The target is a transcription regulator PadR N-terminal domain-containing protein from Actinomycetota.

Target sequence: MASKPLQEPAFLILSALAAGPLHGYGIAKDVEVSSDGRITLRVGTLYGAIDRLAAAGLVEVDHEEVVDSRLRRYYRLTAAGGVRLEAEAHRAEAQARRALERLGARRSPRTAAPSRSTGAAPSGLGTGPVPA

Starting minibinder sequence: SKKFDKAFKAFQDAFEKYKHSSQDAFLNALNDANFEAMVLVEADGEGDDVLVEELIFYLALPFYSEYKKLN

The two are predicted to dock like this:
Amino acid sequence: MASKPLQEPAFLILSALAAGPLHGYGIAKDVEVSSDGRITLRVGTLYGAIDRLAAAGLVEVDHEEVVDSRLRRYYRLTAAGGVRLEAEAHRAEAQARRALERLGARRSPRTAAPSRSTGAAPSGLGTGPVPA
Amino acid sequence: SKKFDKAFKAFQDAFEKYKHSSQDAFLNALNDANFEAMVLVEADGEGDDVLVEELIFYLALPFYSEYKKLN
């Protein structure tokens, strides 16, 4: 149902995994790039966030491999993670759209005048700007 | 290599000191070890190598995994 909104780092982690599985450093780098350098995830912060997302059922281990005697653990978005990311993205988009619409109305208040169809309000009182 | 040994020791020391601490305290200790490891590698002449950043994530994973097993 309605969950507490994702914090930006969690949102960006899910977004990083939307294109396919990534290991920890790959996630951290994608978050740094997608946030324009505002968010740099160090190892503790990253693994803690992944753990919380996994406990919420949004992320899981995809596979592990050994490269140069080092373990790489790849994570992926679960089906629930994809649903949650999409919902969070739509919320953010709607909020951004509303803000931009309000800012646009400040610049051009006259262009927001109502126009009419059947059952219209009286159109003779400044409600009939000619469409350009 | 020596840079690997120094970085590993920073994470090992953090794990030994904080392995029975709360998760928040342990994760903060990993972040501190991340920073310390980068400083130690730079002092050893390896600088701002992207490979060093990636290596540090790989070095930290086993200690985080072991913490989870203990707690």
């Amino acid at each position: 149902m309605a969950s507490k909104p994702l914090q930006e780092p969690a949102f960006l982690i899910l977004s990083a995994l939307a294109a396919g599985p990534l290991h920890g450093y790959g996630i951290a780098k994608d978050v740094e790039v997608s946030s324009d350098g505002r968010i740099t995830l160090r190892v503790g912060t990253l693994y803690g966030a992944i753990d919380r997302l996994a406990a919420a059922g949004l992320v899981e281990v995809d596979h592990e491999e050994v490269v140069d005697s080092r373990l790489r653990r790849y994570y992926r978005l679960t089906a629930a993670g994809g649903v949650r990311l999409e919902a969070e993205a739509h919320r953010a988009e709607a909020q951004a759209r509303r803000a931009l619409e309000r800012l646009g109305a400040r610049r051009s208040p006259r262009t927001a005048a109502p126009s009419r169809s059947t059952g219209a309000a009286p159109s003779g009182l400044g409600t009939g700007p000619v469409p350009a | 290599s020596k840079k690997f040994d120094k970085a590993f020791k920073a994470f090992q020391d953090a794990f030994e000191k904080y392995k029975h601490s709360s998760q928040d305290a342990f994760l903060n200790a990993l972040n501190d070890a991340n920073f310390e490891a980068m400083v130690l590698v730079e002092a050893d002449g390896e600088g701002d190598d992207v490979l060093v950043e990636e290596l540090i994530f790989y070095l930290a994973l086993p200690f985080y995994s072991e913490y989870k097993k203990l707690n």

Every structure and binding outcome here is a computational prediction, not a measurement.

We begin with A60W, in the binder's third helix, where a small alanine rests against the target's V43. By the model, this candidate is far less likely to bind, so the starting sequence remains our working design. The model cannot place the mutant on the target with any confidence. Presumably the surfaces sit too close here to admit a tryptophan.

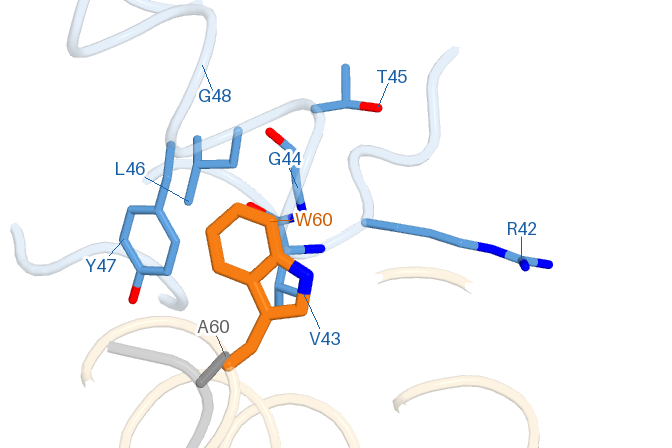
A60W, laid onto the working design's pose, with the old side chain gray, the new one orange and target residues R42 through G48 blue. The close-ups each come from a single predicted structure, whose polar contacts are dashed; some don't hold up in repeat predictions, and the text doesn't count them.

Next door is L61, which touches the target's Y47, L71 and R73, and the mutation is L61R. Predicted binding becomes much less likely, and we keep the leucine. Again there is no reliable structure to inspect, but a long, positively charged side chain beside the target's R73 would plausibly be repelled.

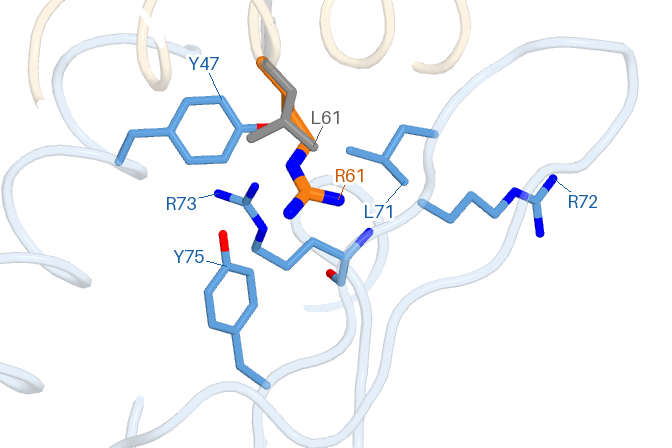
L61R, laid onto the working design's pose, near target residues Y47, L71 and R73.

Now take F57L, on the same helix. The phenylalanine nestles among the target's G24, Y25, A28, V43 and L46, while its backbone hydrogen bonds to Y47. The model finds this candidate far less likely to bind, and we set it aside. Leucine keeps the backbone bond and much of the packing, but no longer reaches G24 or A28. Elsewhere, the binder's V50 meets the target's Y25, and its N34 leaves the target's R42. The likely trouble is an underfilled pocket.

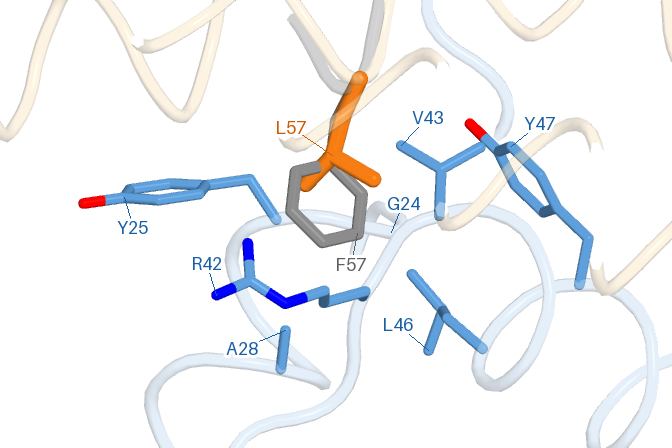
F57L among target residues G24, Y25, A28, V43 and L46.

One turn back, E54Y replaces a glutamate that lies against the target's Y25 and forms a salt bridge with R72. The modelled chance of binding falls sharply, so glutamate stays. The tyrosine touches the target's H23, Y25 and R72 and hydrogen bonds to R72, and the binder's Y58 picks up the target's L71. Apparently the added packing cannot make up for the lost charge or the extra bulk.

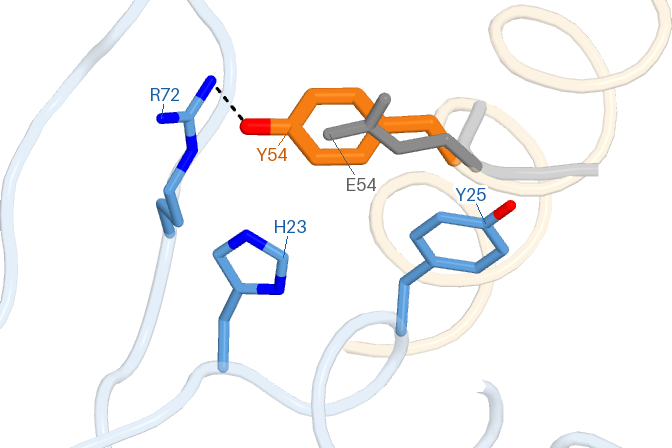
E54Y beside the target's H23, Y25 and R72.

Farther along the third helix, Y64 leans on the target's Y47 and hydrogen bonds to that residue's backbone and to D51. Y64F removes its hydroxyl. This candidate is more likely to bind, by the model, and becomes the working design. The ring now lies against both Y47 and D51, and the binder's K68 also settles against D51. Burying a hydroxyl means stripping away its water, and perhaps those hydrogen bonds do not repay that cost.

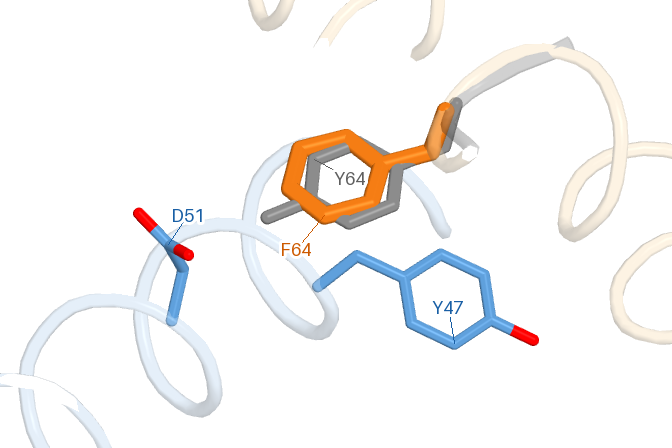
Y64F with the target's Y47 and D51.

With F57W we enlarge the binder's ring that sits among the target's G24, Y25, A28, R42, V43 and L46. Binding is far less likely in the prediction, and the mutation is dropped. No trustworthy arrangement of the complex emerges. Taken with the leucine result, this suggests a pocket that is particular about size and shape.

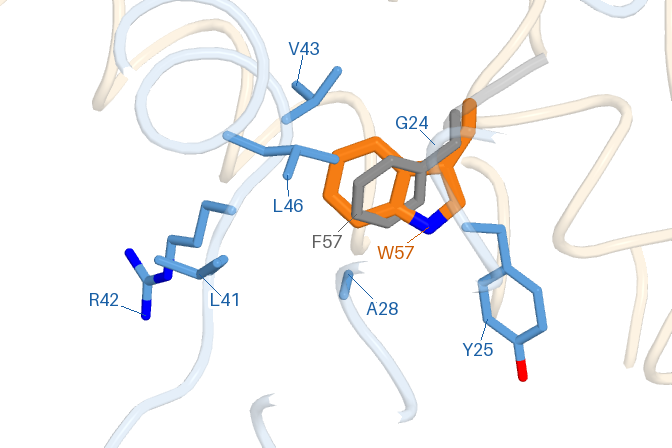
F57W with target residues G24, Y25, A28, V43 and L46.

F57H puts a smaller, more polar ring into that same pocket. The model rates it much less likely to bind than the working design, which keeps its phenylalanine. The binder shifts, and the histidine finds no lasting contact with the target. A flat ring alone seems insufficient; it probably has to be hydrophobic as well as fit.

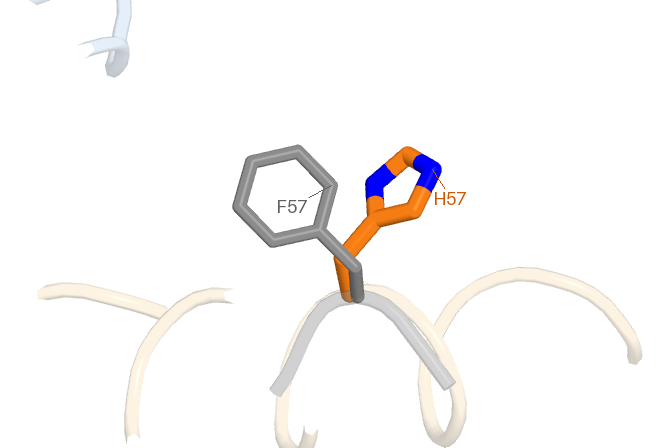
F57H, with the working design laid onto the candidate's pose.

Let's move to the binder's second helix for N31W. The asparagine touches the target's R42 and G44, and hydrogen bonds to the backbone of G44 and T45 and to the T45 side chain. This candidate comes out far less likely to bind, by the model, and is not kept. The binder docks differently, with the tryptophan hydrogen bonding to the target's Y47 and occupying the pocket that otherwise holds the binder's F57. Its many contacts look attractive, but probably come at the expense of the original interface.

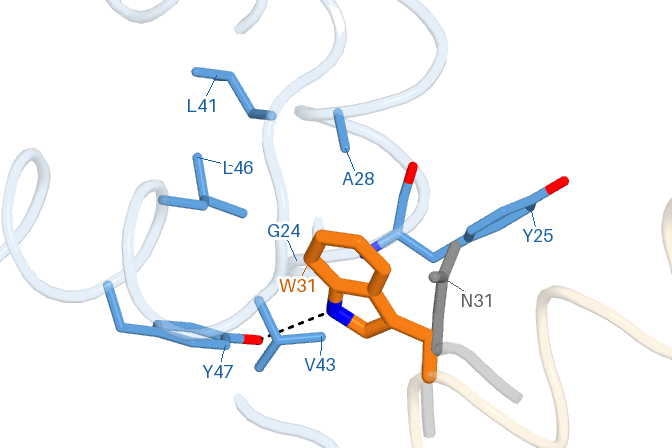
N31W, with the working design laid onto the candidate's pose, near the target's Y25, A28, V43, L46 and Y47.

A turn along that helix, F35 rests on the target's R42, and F35D swaps its ring for a short acid. The predicted likelihood of binding rises, so F35D joins Y64F in the working design. The aspartate still touches R42 and now forms a salt bridge with it. An opposite charge appears to suit this arginine better than a hydrophobic ring does.

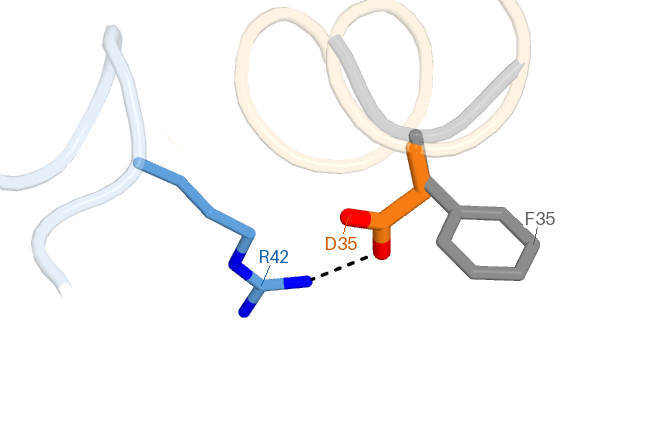
F35D next to the target's R42.

Back on the third helix, E53K reverses the charge of a glutamate that touches and hydrogen bonds to the target's Y25. The model sees binding as about equally likely, and we stay with glutamate. Lysine loses the hydrogen bond but still lies against Y25, while the binder's F57 gains contact with the target's Y47. Perhaps the carbon stem that both side chains share is enough here.

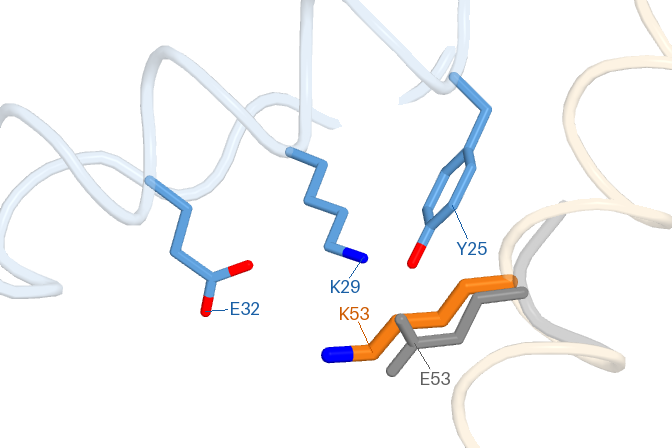
E53K near the target's Y25, K29 and E32.

What about L61Q? In the working design, this leucine contacts the target's Y47 and R73. The candidate is about as likely to bind as before, by the model, and leucine stays. Glutamine holds on to Y47 and lets go of R73. Since a neutral polar residue is tolerated, the earlier arginine result probably reflects its charge or length more than the loss of leucine.

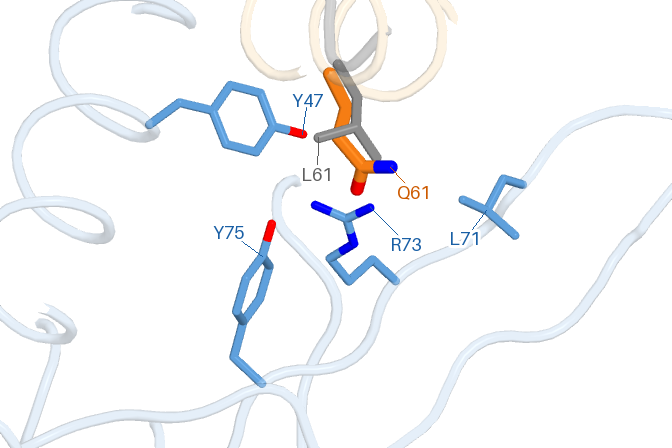
L61Q among the target's Y47, L71, R73 and Y75.

Y58F takes the hydroxyl from a third-helix tyrosine that lies against the target's R70 and R72 and hydrogen bonds to R72. The predicted chance of binding hardly moves, and the working design is unchanged. Phenylalanine keeps the packing on both arginines and also touches the target's H23. The ring seems to do the useful work, with the hydrogen bond dispensable.

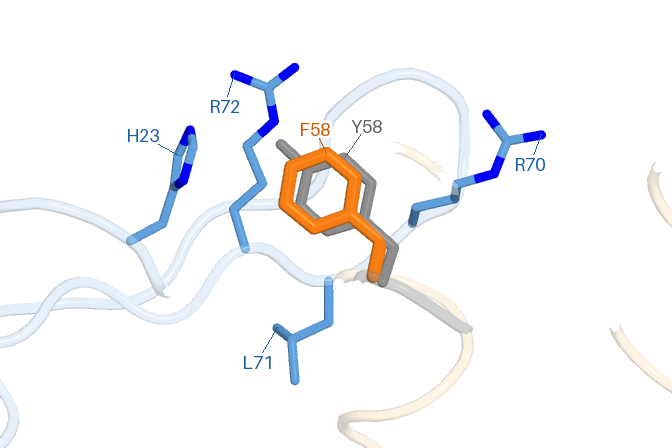
Y58F with target residues H23, R70, L71 and R72.

Now consider F64L, which replaces the binder's ring against the target's Y47 and D51 with a branched side chain. That makes binding less likely, by the model, so we retain phenylalanine. Leucine reaches Y47 but not D51. The binder's Q23 also loses its hydrogen bond to D51, and the binder's L61 and S65 both lose hold of the target's R73. The ring may help seat this whole end of the interface.

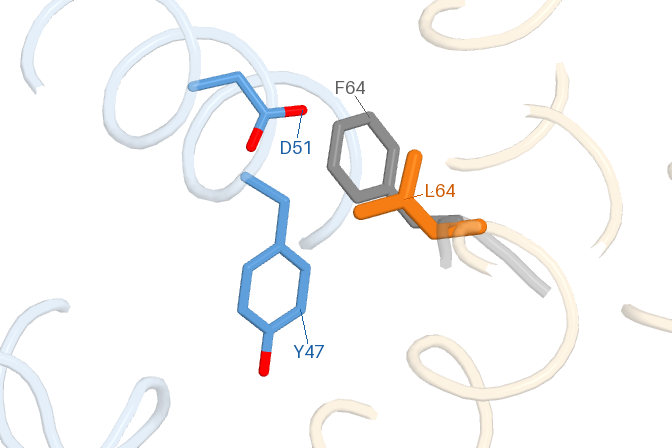
F64L beside the target's Y47 and D51.

E54D shortens the binder's glutamate that currently hydrogen bonds to the target's H23, touches Y25 and pairs with R72. By the model, binding is neither noticeably more nor less likely, and E54 remains. Aspartate keeps the Y25 contact and the salt bridge, though not the bond to H23. Nearby, the binder's Y58 trades the target's R72 for L71, and F57 adds contacts with the target's R42 and Y47. Set beside the tyrosine result, this suggests that an acid of either length suits the position.

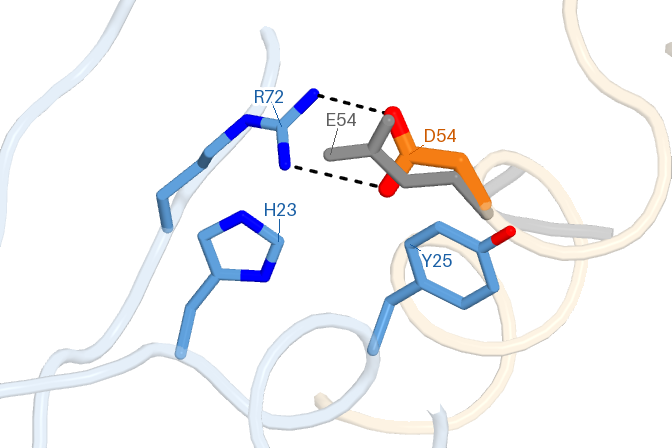
E54D with the target's H23, Y25 and R72.

On the second helix, N31A trims the asparagine that touches the target's R42 and hydrogen bonds to G44 and T45. The model judges this candidate far less likely to bind, and we leave it behind. Alanine touches R42 and bonds to it through its own backbone, but the bonds to G44 and T45 are gone. The binder's F11 also loses the target's V43, and N34 loses its R42 contact and its bond to the V43 backbone. With small and large replacements both faring poorly, the asparagine's hydrogen bonds probably anchor this region.

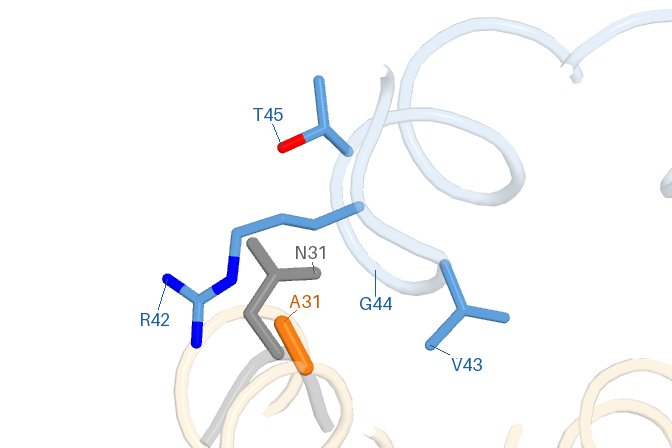
N31A against target residues R42, V43, G44 and T45.

L55D changes a third-helix leucine that rests against the target's R70. This candidate is predicted to be more likely to bind, and it becomes the working design. The aspartate forms a salt bridge with R70, while the binder's E53 loses its hydrogen bond to the target's Y25. As at position 35, the likely benefit comes from giving an arginine a partner of opposite charge.

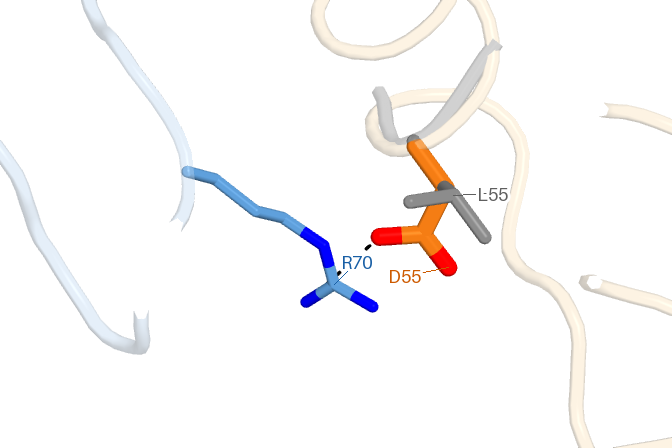
L55D next to the target's R70.

The best design in the series therefore carries F35D, L55D and Y64F, and by the model it is far more likely to bind than the starting sequence, with a confidently predicted interface.

Its sequence: SKKFDKAFKAFQDAFEKYKHSSQDAFLNALNDANDEAMVLVEADGEGDDVLVEEDIFYLALPFFSEYKKLN

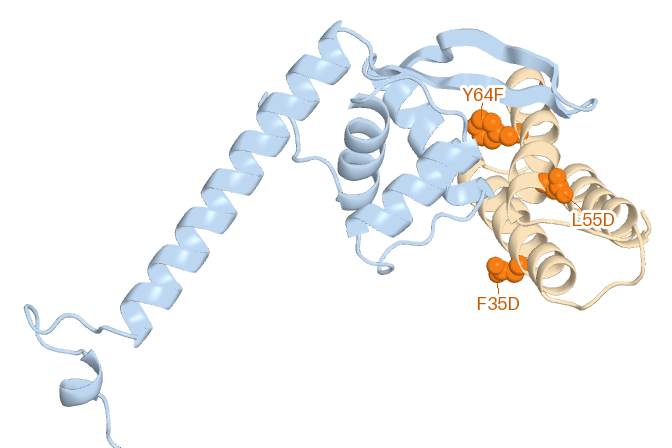
The whole final complex, with the target pale blue, the binder pale orange and the side chains from F35D, L55D and Y64F as orange spheres.

So what does this target want from a binder? The predictions favor phenylalanine at binder position 57, filling the pocket formed by the target's G24, Y25, A28, V43 and L46, and asparagine at 31, hydrogen bonding to the target's G44 and T45. They favor keeping the small alanine at 60 against the target's V43, and phenylalanine over tyrosine or leucine at 64, against its Y47 and D51.

Around that core, they favor acids facing the target's arginines: aspartate at 35 for R42 and at 55 for R70. Either acid serves at 54, although its salt bridge to R72 is absent from the final model. Binder positions 53, 58 and 61 have some latitude, accepting lysine, phenylalanine and glutamine respectively. What the predictions warn against is replacing the binder's F57 or N31, crowding position 60, trading the acid at 54 for a bulky ring, or putting an arginine at 61 beside the target's R73.